Design review of a nanobody against a TfoX domain protein

A surface that mixes aromatic rings and methionines with arginine and lysine poses two problems at once: a binder has to cover the oily groups without stripping water from charges it cannot pair. The target here is a TfoX N-terminal domain-containing protein from Hyphomicrobiales, possibly one domain of it, and the binder is a nanobody. Nothing was measured, and all structures and effects on binding are predictions.

Target sequence: MDADGIREVFAEIMPVRVRRMFGGHGIYDGETMFALEAGGEIYLKVDTQTESHFVAVGAAPFTYSRNGEPFAMSYWRLPDEAFDDGEALRAWTALALAAARRVVRPVRRRASPVRARLP

Starting nanobody: EVQLVESGGGVVQPGRSLRLSCAASGFTISRYAMHWVRQAPGKGLEWIGNIFPDGSTDYNPSLKSLVTISRDDSTNTLYLQMNSLRAEDTAIYYCAKGDFGGPFGGIYDLIDYWGKGTLVTVSS

Predicted structure:
């Protein structure tokens, strides 16, 4: 799936930024990556607070292999209902955004102490 | 619950070696890809390398000859050995837990937990 196709998936609920990355695309709300695309499939950010929602509908995490060892990522397949139902897409996307926003990241360093305006 | 605490930073002379430690709690480091990332003053993040559950490692090609990542599963501690330090190695060094390894674009956005960082200053 190319970047325009990804933007079209989310078009009725929000604009997204799309960045090419190894193996697919990262999908962003501003600077927050909340989803990824790999192999034509969309996967949403999941954490311990949101995982049960995905388990309840039988979704599974993206898994890759290295040296014969499987590794599951914290990105779970977007349920098929979301492609035909904008309300479902909005609900699943809200879970992903909440999980993504809970990730704590390094603070940028500057020449003087920073009084940061957070978005 | 998940915590990553780096230590071992400080001021070192050029040409010296330094070993950084990252004490992990709230999870077992041998079950995940663990990373070292640094940020020099006024620069963006630079991925150093990672270690996978099976013990295999990947490194930033530009740093590969200068660094070694290892871990001690009995103490749940990740290590970064740095050799032949230069002024350009002055940075905050972060330990990180993530989904993915390698020197790929977007890798920092795949990291779930970051340590607070430890400052290394290389100065004569």
């Amino acid at each position: 799936m190319d970047a325009d196709g990804i933007r079209e998936v989310f078009a009725e609920i929000m604009p997204v930024r799309v960045r090419r990355m190894f193996g697919g695309h990262g999908i962003y709300d501003g600077e927050t990556m909340f989803a990824l695309e790999a192999g034509g499939e969309i996967y949403l950010k999941v954490d311990t607070q949101t995982e049960s929602h995905f388990v309840a509908v039988g979704a599974a995490p993206f898994t890759y292999s290295r040296n014969g060892e499987p590794f599951a990522m914290s990105y779970w397949r977007l349920p098929d209902e979301a492609f035909d139902d904008g309300e479902a897409l909005r609900a699943w996307t809200a879970l992903a955004l909440a999980a993504a926003r809970r990730v704590v990241r390094p603070v940028r360093r500057r020449a003087s102490p920073v009084r940061a305006r957070l978005p | 619950e998940v915590q990553l605490v780096e230590s071992g930073g400080g001021v070192v002379q050029p040409g010296r070696s330094l070993r950084l430690s990252c004490a992990a709690s709230g999870f077992t480091i041998s079950r995940y890809a663990m990373h070292w990332v640094r940020q020099a003053p006024g620069k963006g993040l630079e991925w150093i390398g990672n270690i996978f559950p099976d013990g295999s490692t990947d490194y930033n090609p530009s740093l590969k000859s200068l660094v070694t990542i290892s871990r001690d599963d009995s103490t749940n501690t990740l290590y970064l050995q740095m050799n032949s330090l230069r002024a350009e190695d002055t940075a905050i060094y972060y330990c990180a837990k993530g989904d993915f390894g390698g020197p790929f674009g977007g890798i920092y956005d795949l990291i779930d937990y970051w340590g607070k960082g430890t400052l290394v200053t290389v100065s004569s």

Numbering is sequential along each chain and follows no antibody scheme. Every change is in the binder and is made on the incumbent, the best design so far. The first incumbent is the starting nanobody, which cannot be placed reliably on the target.

Design 1, F52Q+D99H, is inferior by the score. It trades a CDR2 ring for an amide and a CDR3 acid for histidine. Neither it nor the incumbent has a dependable pose, so contacts cannot explain the result.

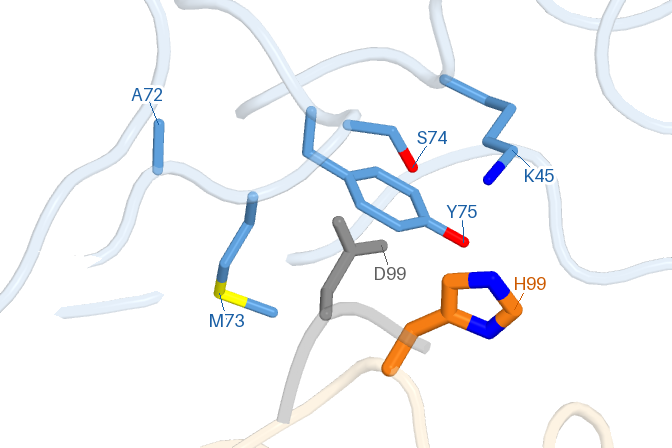
D99H near target K45, M73, S74 and Y75, with the old side chain gray, the new one orange and target residues blue. These views use one predicted model apiece and draw its polar contacts as dashes; a bond that most other predictions lack is treated as absent in the text.

Design 2, F52I+F104S, underperforms in silico. It removes an aromatic ring from each of CDR2 and CDR3, and the binding mode stays unresolved.

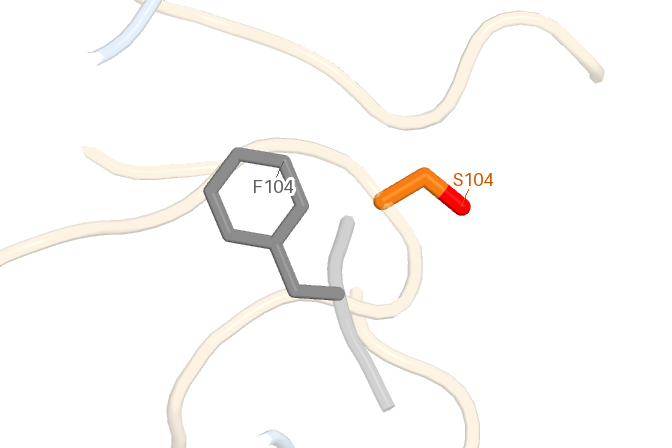
F104S, with the old binder laid onto the new pose and no target residue close enough to draw.

For design 3, D99H+L110M, the predicted effect is negative. Histidine now accompanies a more flexible hydrophobic residue in CDR3, again without a reliable placement.

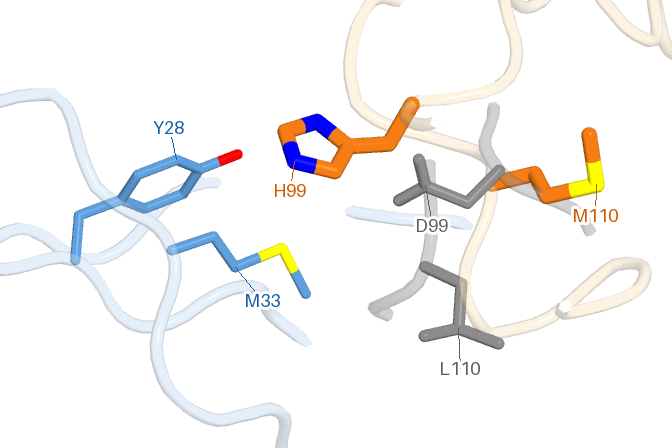
D99H+L110M near target Y28 and M33, with the old binder overlaid on the new pose.

Design 4, G106L+L110V, scores as inferior to the incumbent. It adds bulk at a flexible glycine and shortens a leucine, but the structure is too uncertain to show which matters.

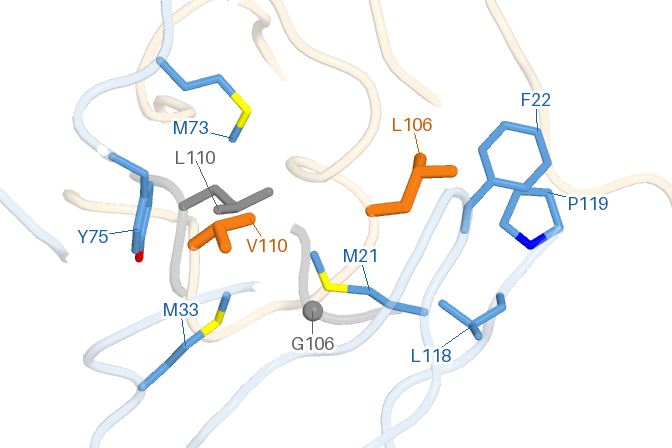
G106L+L110V with target M21, F22, M33, M73 and Y75.

In design 5, D54H+D109Y has a negative predicted effect. Two acids, one in CDR2 and one in CDR3, become rings whose partners cannot be assigned.

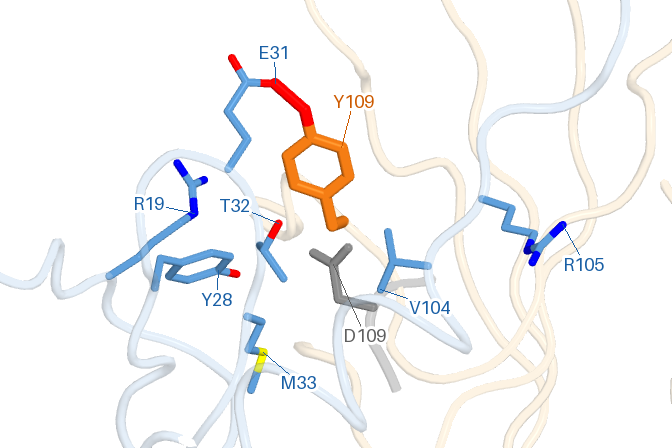
D109Y with target R19, Y28, M33 and R105.

Design 6, D99I+D109I, also underperforms in silico. Replacing two CDR3 charges with hydrocarbon makes the loop oilier without settling it on the target.

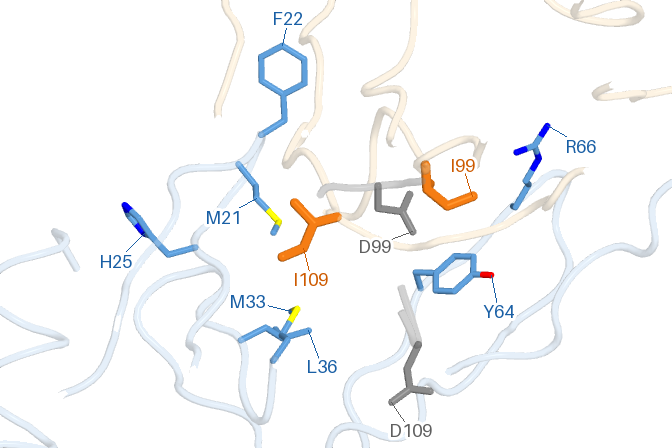
D99I+D109I near target M21, F22, M33 and Y64, with the old binder overlaid on the new pose.

With D99I+L110F, design 7 is inferior by the score. This is another more hydrophobic CDR3, and its position is likewise uncertain.

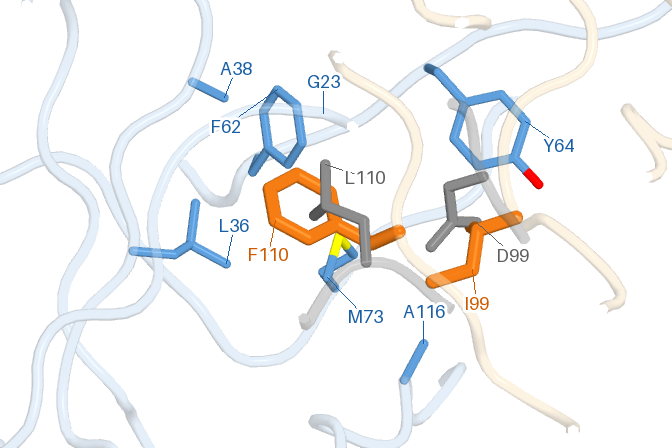
D99I+L110F near target L36, F62, Y64 and M73, with the old binder overlaid on the new pose.

Design 8 carries I111D+D112T, and the predicted effect is negative. An acid moves one place earlier in CDR3 and a hydrophobic side chain is lost, with no trustworthy contacts to interpret.

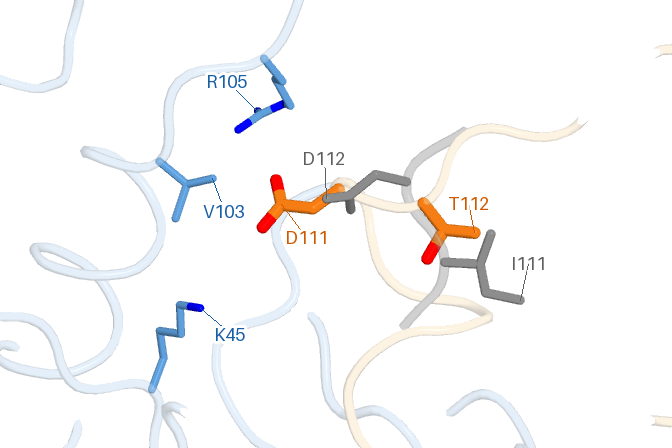
I111D+D112T near target K45, V103 and R105, with the old binder overlaid on the new pose.

Design 9, D54I+L110I, underperforms in silico. Removing the CDR2 acid and moving the branch point of a CDR3 side chain leaves the pose undefined. None of the changes so far is carried forward.

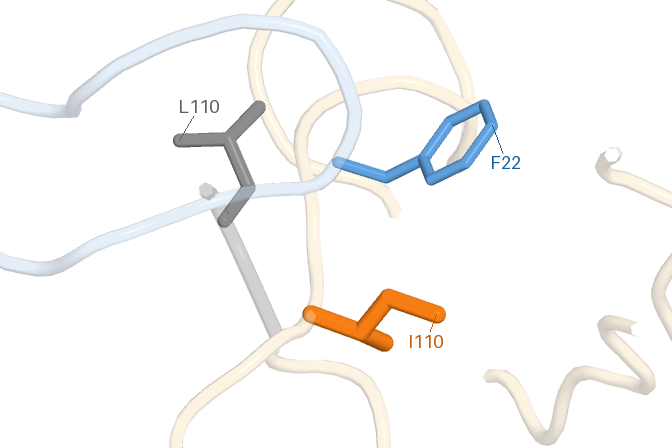
L110I near target F22, with the old binder overlaid on the new pose.

Design 10, F52W+Y108L, is far superior by the score and becomes the incumbent. Where there was no dependable pose, binder W52 now lies against target Y64, R66 and F71. An indole offers a broader face than a phenyl ring and suits both aromatic neighbours and arginine, so it plausibly anchors CDR2. Binder L108 only grazes target R105. The contacts point toward tryptophan, but losing the tyrosine may also help, and neither change is tested alone.

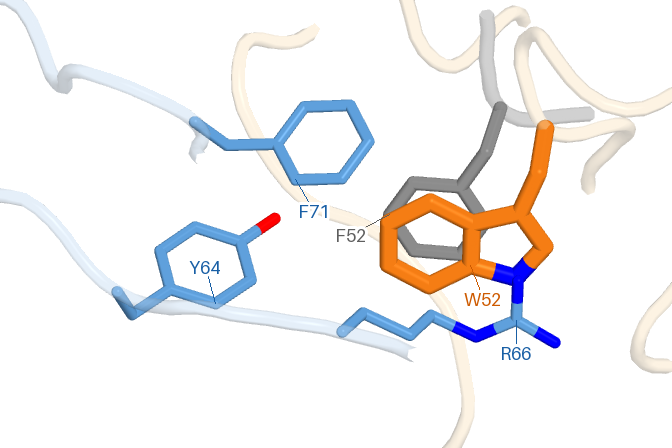
F52W with target Y64, R66 and F71.

Design 11 adds D99N+F104E and outperforms design 10 in silico by a wide margin, so both changes are kept. Binder D99 made a backbone hydrogen bond to target Y64. N99 retains it, packs against target M73, and hydrogen-bonds to both the backbone and side chain of target S74. An amide can donate as well as accept, which may suit this spot better than a carboxylate. Binder E104 still rests on target F22, as F104 did, and adds a hydrogen bond to its backbone.

The pose also shifts. Binder F100 and L110 gain packing on target F22, while binder W52, F100 and I107 lose it on target F71, M73 and M21, respectively. The gain may reflect this rearrangement as well as the new hydrogen bonds, and it cannot be divided between the two changes.

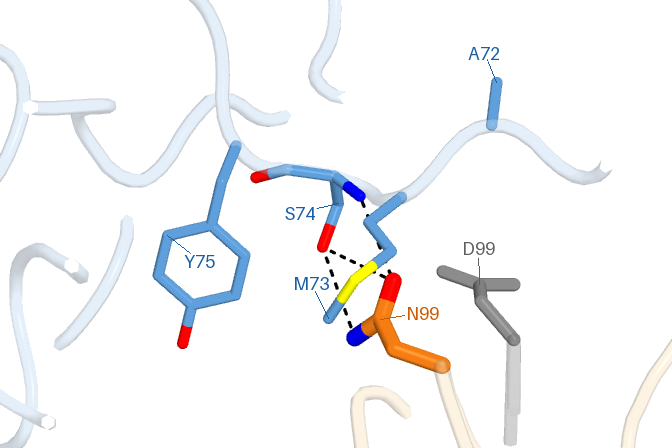
D99N with target A72, M73, S74 and Y75.

For design 12, W52A+I107Y, the predicted effect is strongly negative. In the incumbent, W52 lies against target Y64 and R66, and I107 against target F22; the variant has no reliable placement. Alanine removes the indole surface, while tyrosine may fit poorly where isoleucine sat. Either could account for the loss.

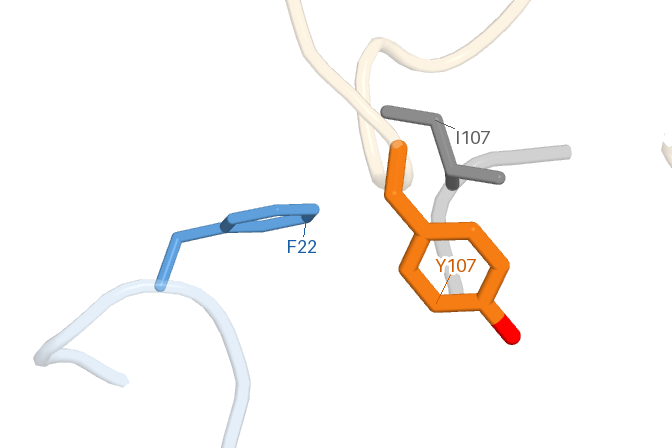
I107Y beside target F22, with the variant laid onto the earlier design's pose.

Design 13, G106Y+D109F, is far inferior by the score. Binder D109 had formed a salt bridge with target R19, a hydrogen bond to Y28, and packing with Y28 and M33. Phenylalanine can supply neither polar interaction. Binder G106 only brushed target R19 and M21, but tyrosine there could crowd them or restrict the loop. These are inferences from the old contacts, because the new pose is uncertain.

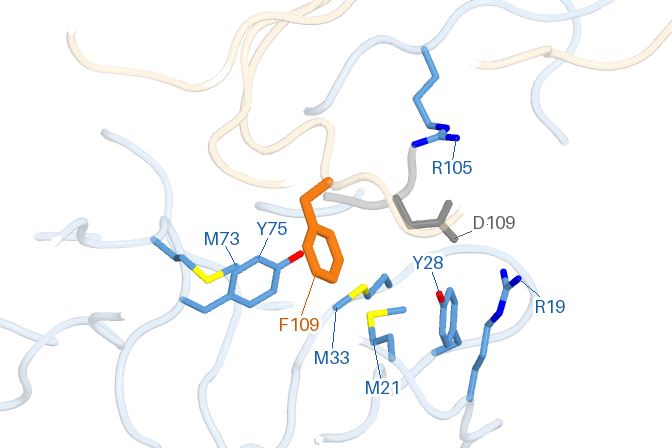
D109F among target R19, M21, Y28 and M33, with the variant laid onto the earlier design's pose.

With G105S+L110E, design 14 underperforms heavily in silico and also loses a defined pose. Binder L110 had occupied a hydrophobic patch formed by target F22, M33, M73 and Y75, where burying a carboxylate would probably be costly. Binder G105 made only glancing contact with target R19, M21 and F22, though serine might disturb the loop's shape.

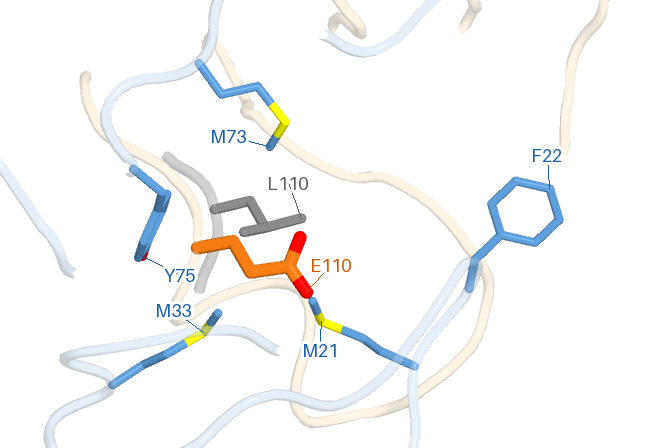
L110E among target F22, M33, M73 and Y75, with the variant laid onto the earlier design's pose.

Design 15, W52Y+F100I, has a large negative predicted effect, and the incumbent stands. Binder Y52 keeps the contact with target R66 but loses the one W52 made with Y64. Binder I100 stays on target Y64 and meets F71, giving up the F22 contact of F100. As the pose shifts, binder N99 loses its backbone hydrogen bond to target Y64, and binder L110 leaves target M73. The smaller side chains seem unable, together, to hold the same arrangement.

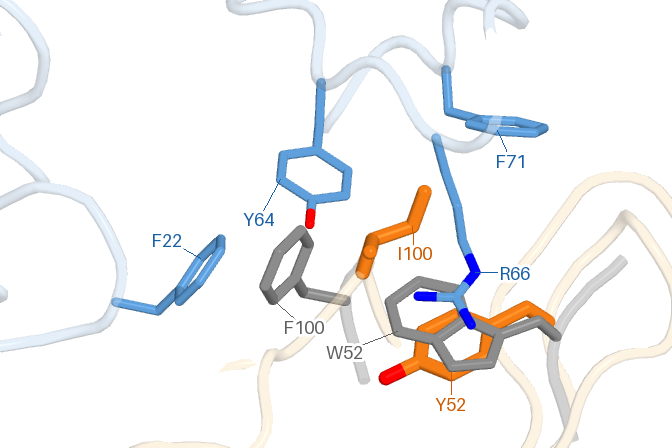
W52Y+F100I with target F22, Y64, R66 and F71.

The best design overall is design 11, which carries F52W+D99N+F104E+Y108L. It is far superior to the start by the score, and its interface is predicted with confidence.

Final nanobody: EVQLVESGGGVVQPGRSLRLSCAASGFTISRYAMHWVRQAPGKGLEWIGNIWPDGSTDYNPSLKSLVTISRDDSTNTLYLQMNSLRAEDTAIYYCAKGNFGGPEGGILDLIDYWGKGTLVTVSS

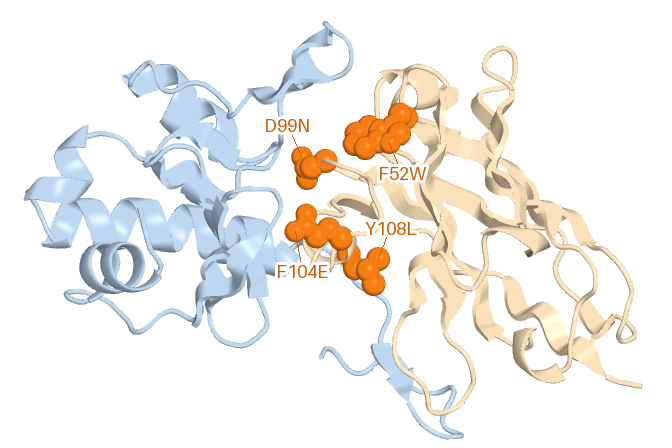
The whole final complex, with the target pale blue, the binder pale orange and the side chains that differ from the start as orange spheres.

The predictions favor a binder that covers two neighbouring patches. In CDR2, tryptophan at 52 provides a broad face for target Y64 and R66. In CDR3, leucine at 110 fits against target F22, M33, M73 and Y75, phenylalanine at 100 spans target F22 and Y64, and isoleucine at 107 adds cover on F22.

Around this packing they favor matched polar groups: an amide at binder 99 for target S74, a hydrogen-bond acceptor at 104 for the backbone of target F22, and acids at 109 and 112 for target R19 and K45. Binder D54 and S56 hydrogen-bond to target N67 and R66. The target stretch from R105 to R108 meets the backbone of binder L108 and the untested framework residues Q39, L45, Y94 and W114.

The predictions argue against shrinking binder positions 52 and 100, putting a charge at 110, replacing the acid at 109 with a ring, or enlarging positions 105 to 107. Because every change came paired with another, these cautions are firmer for the tested pairs than for any single residue.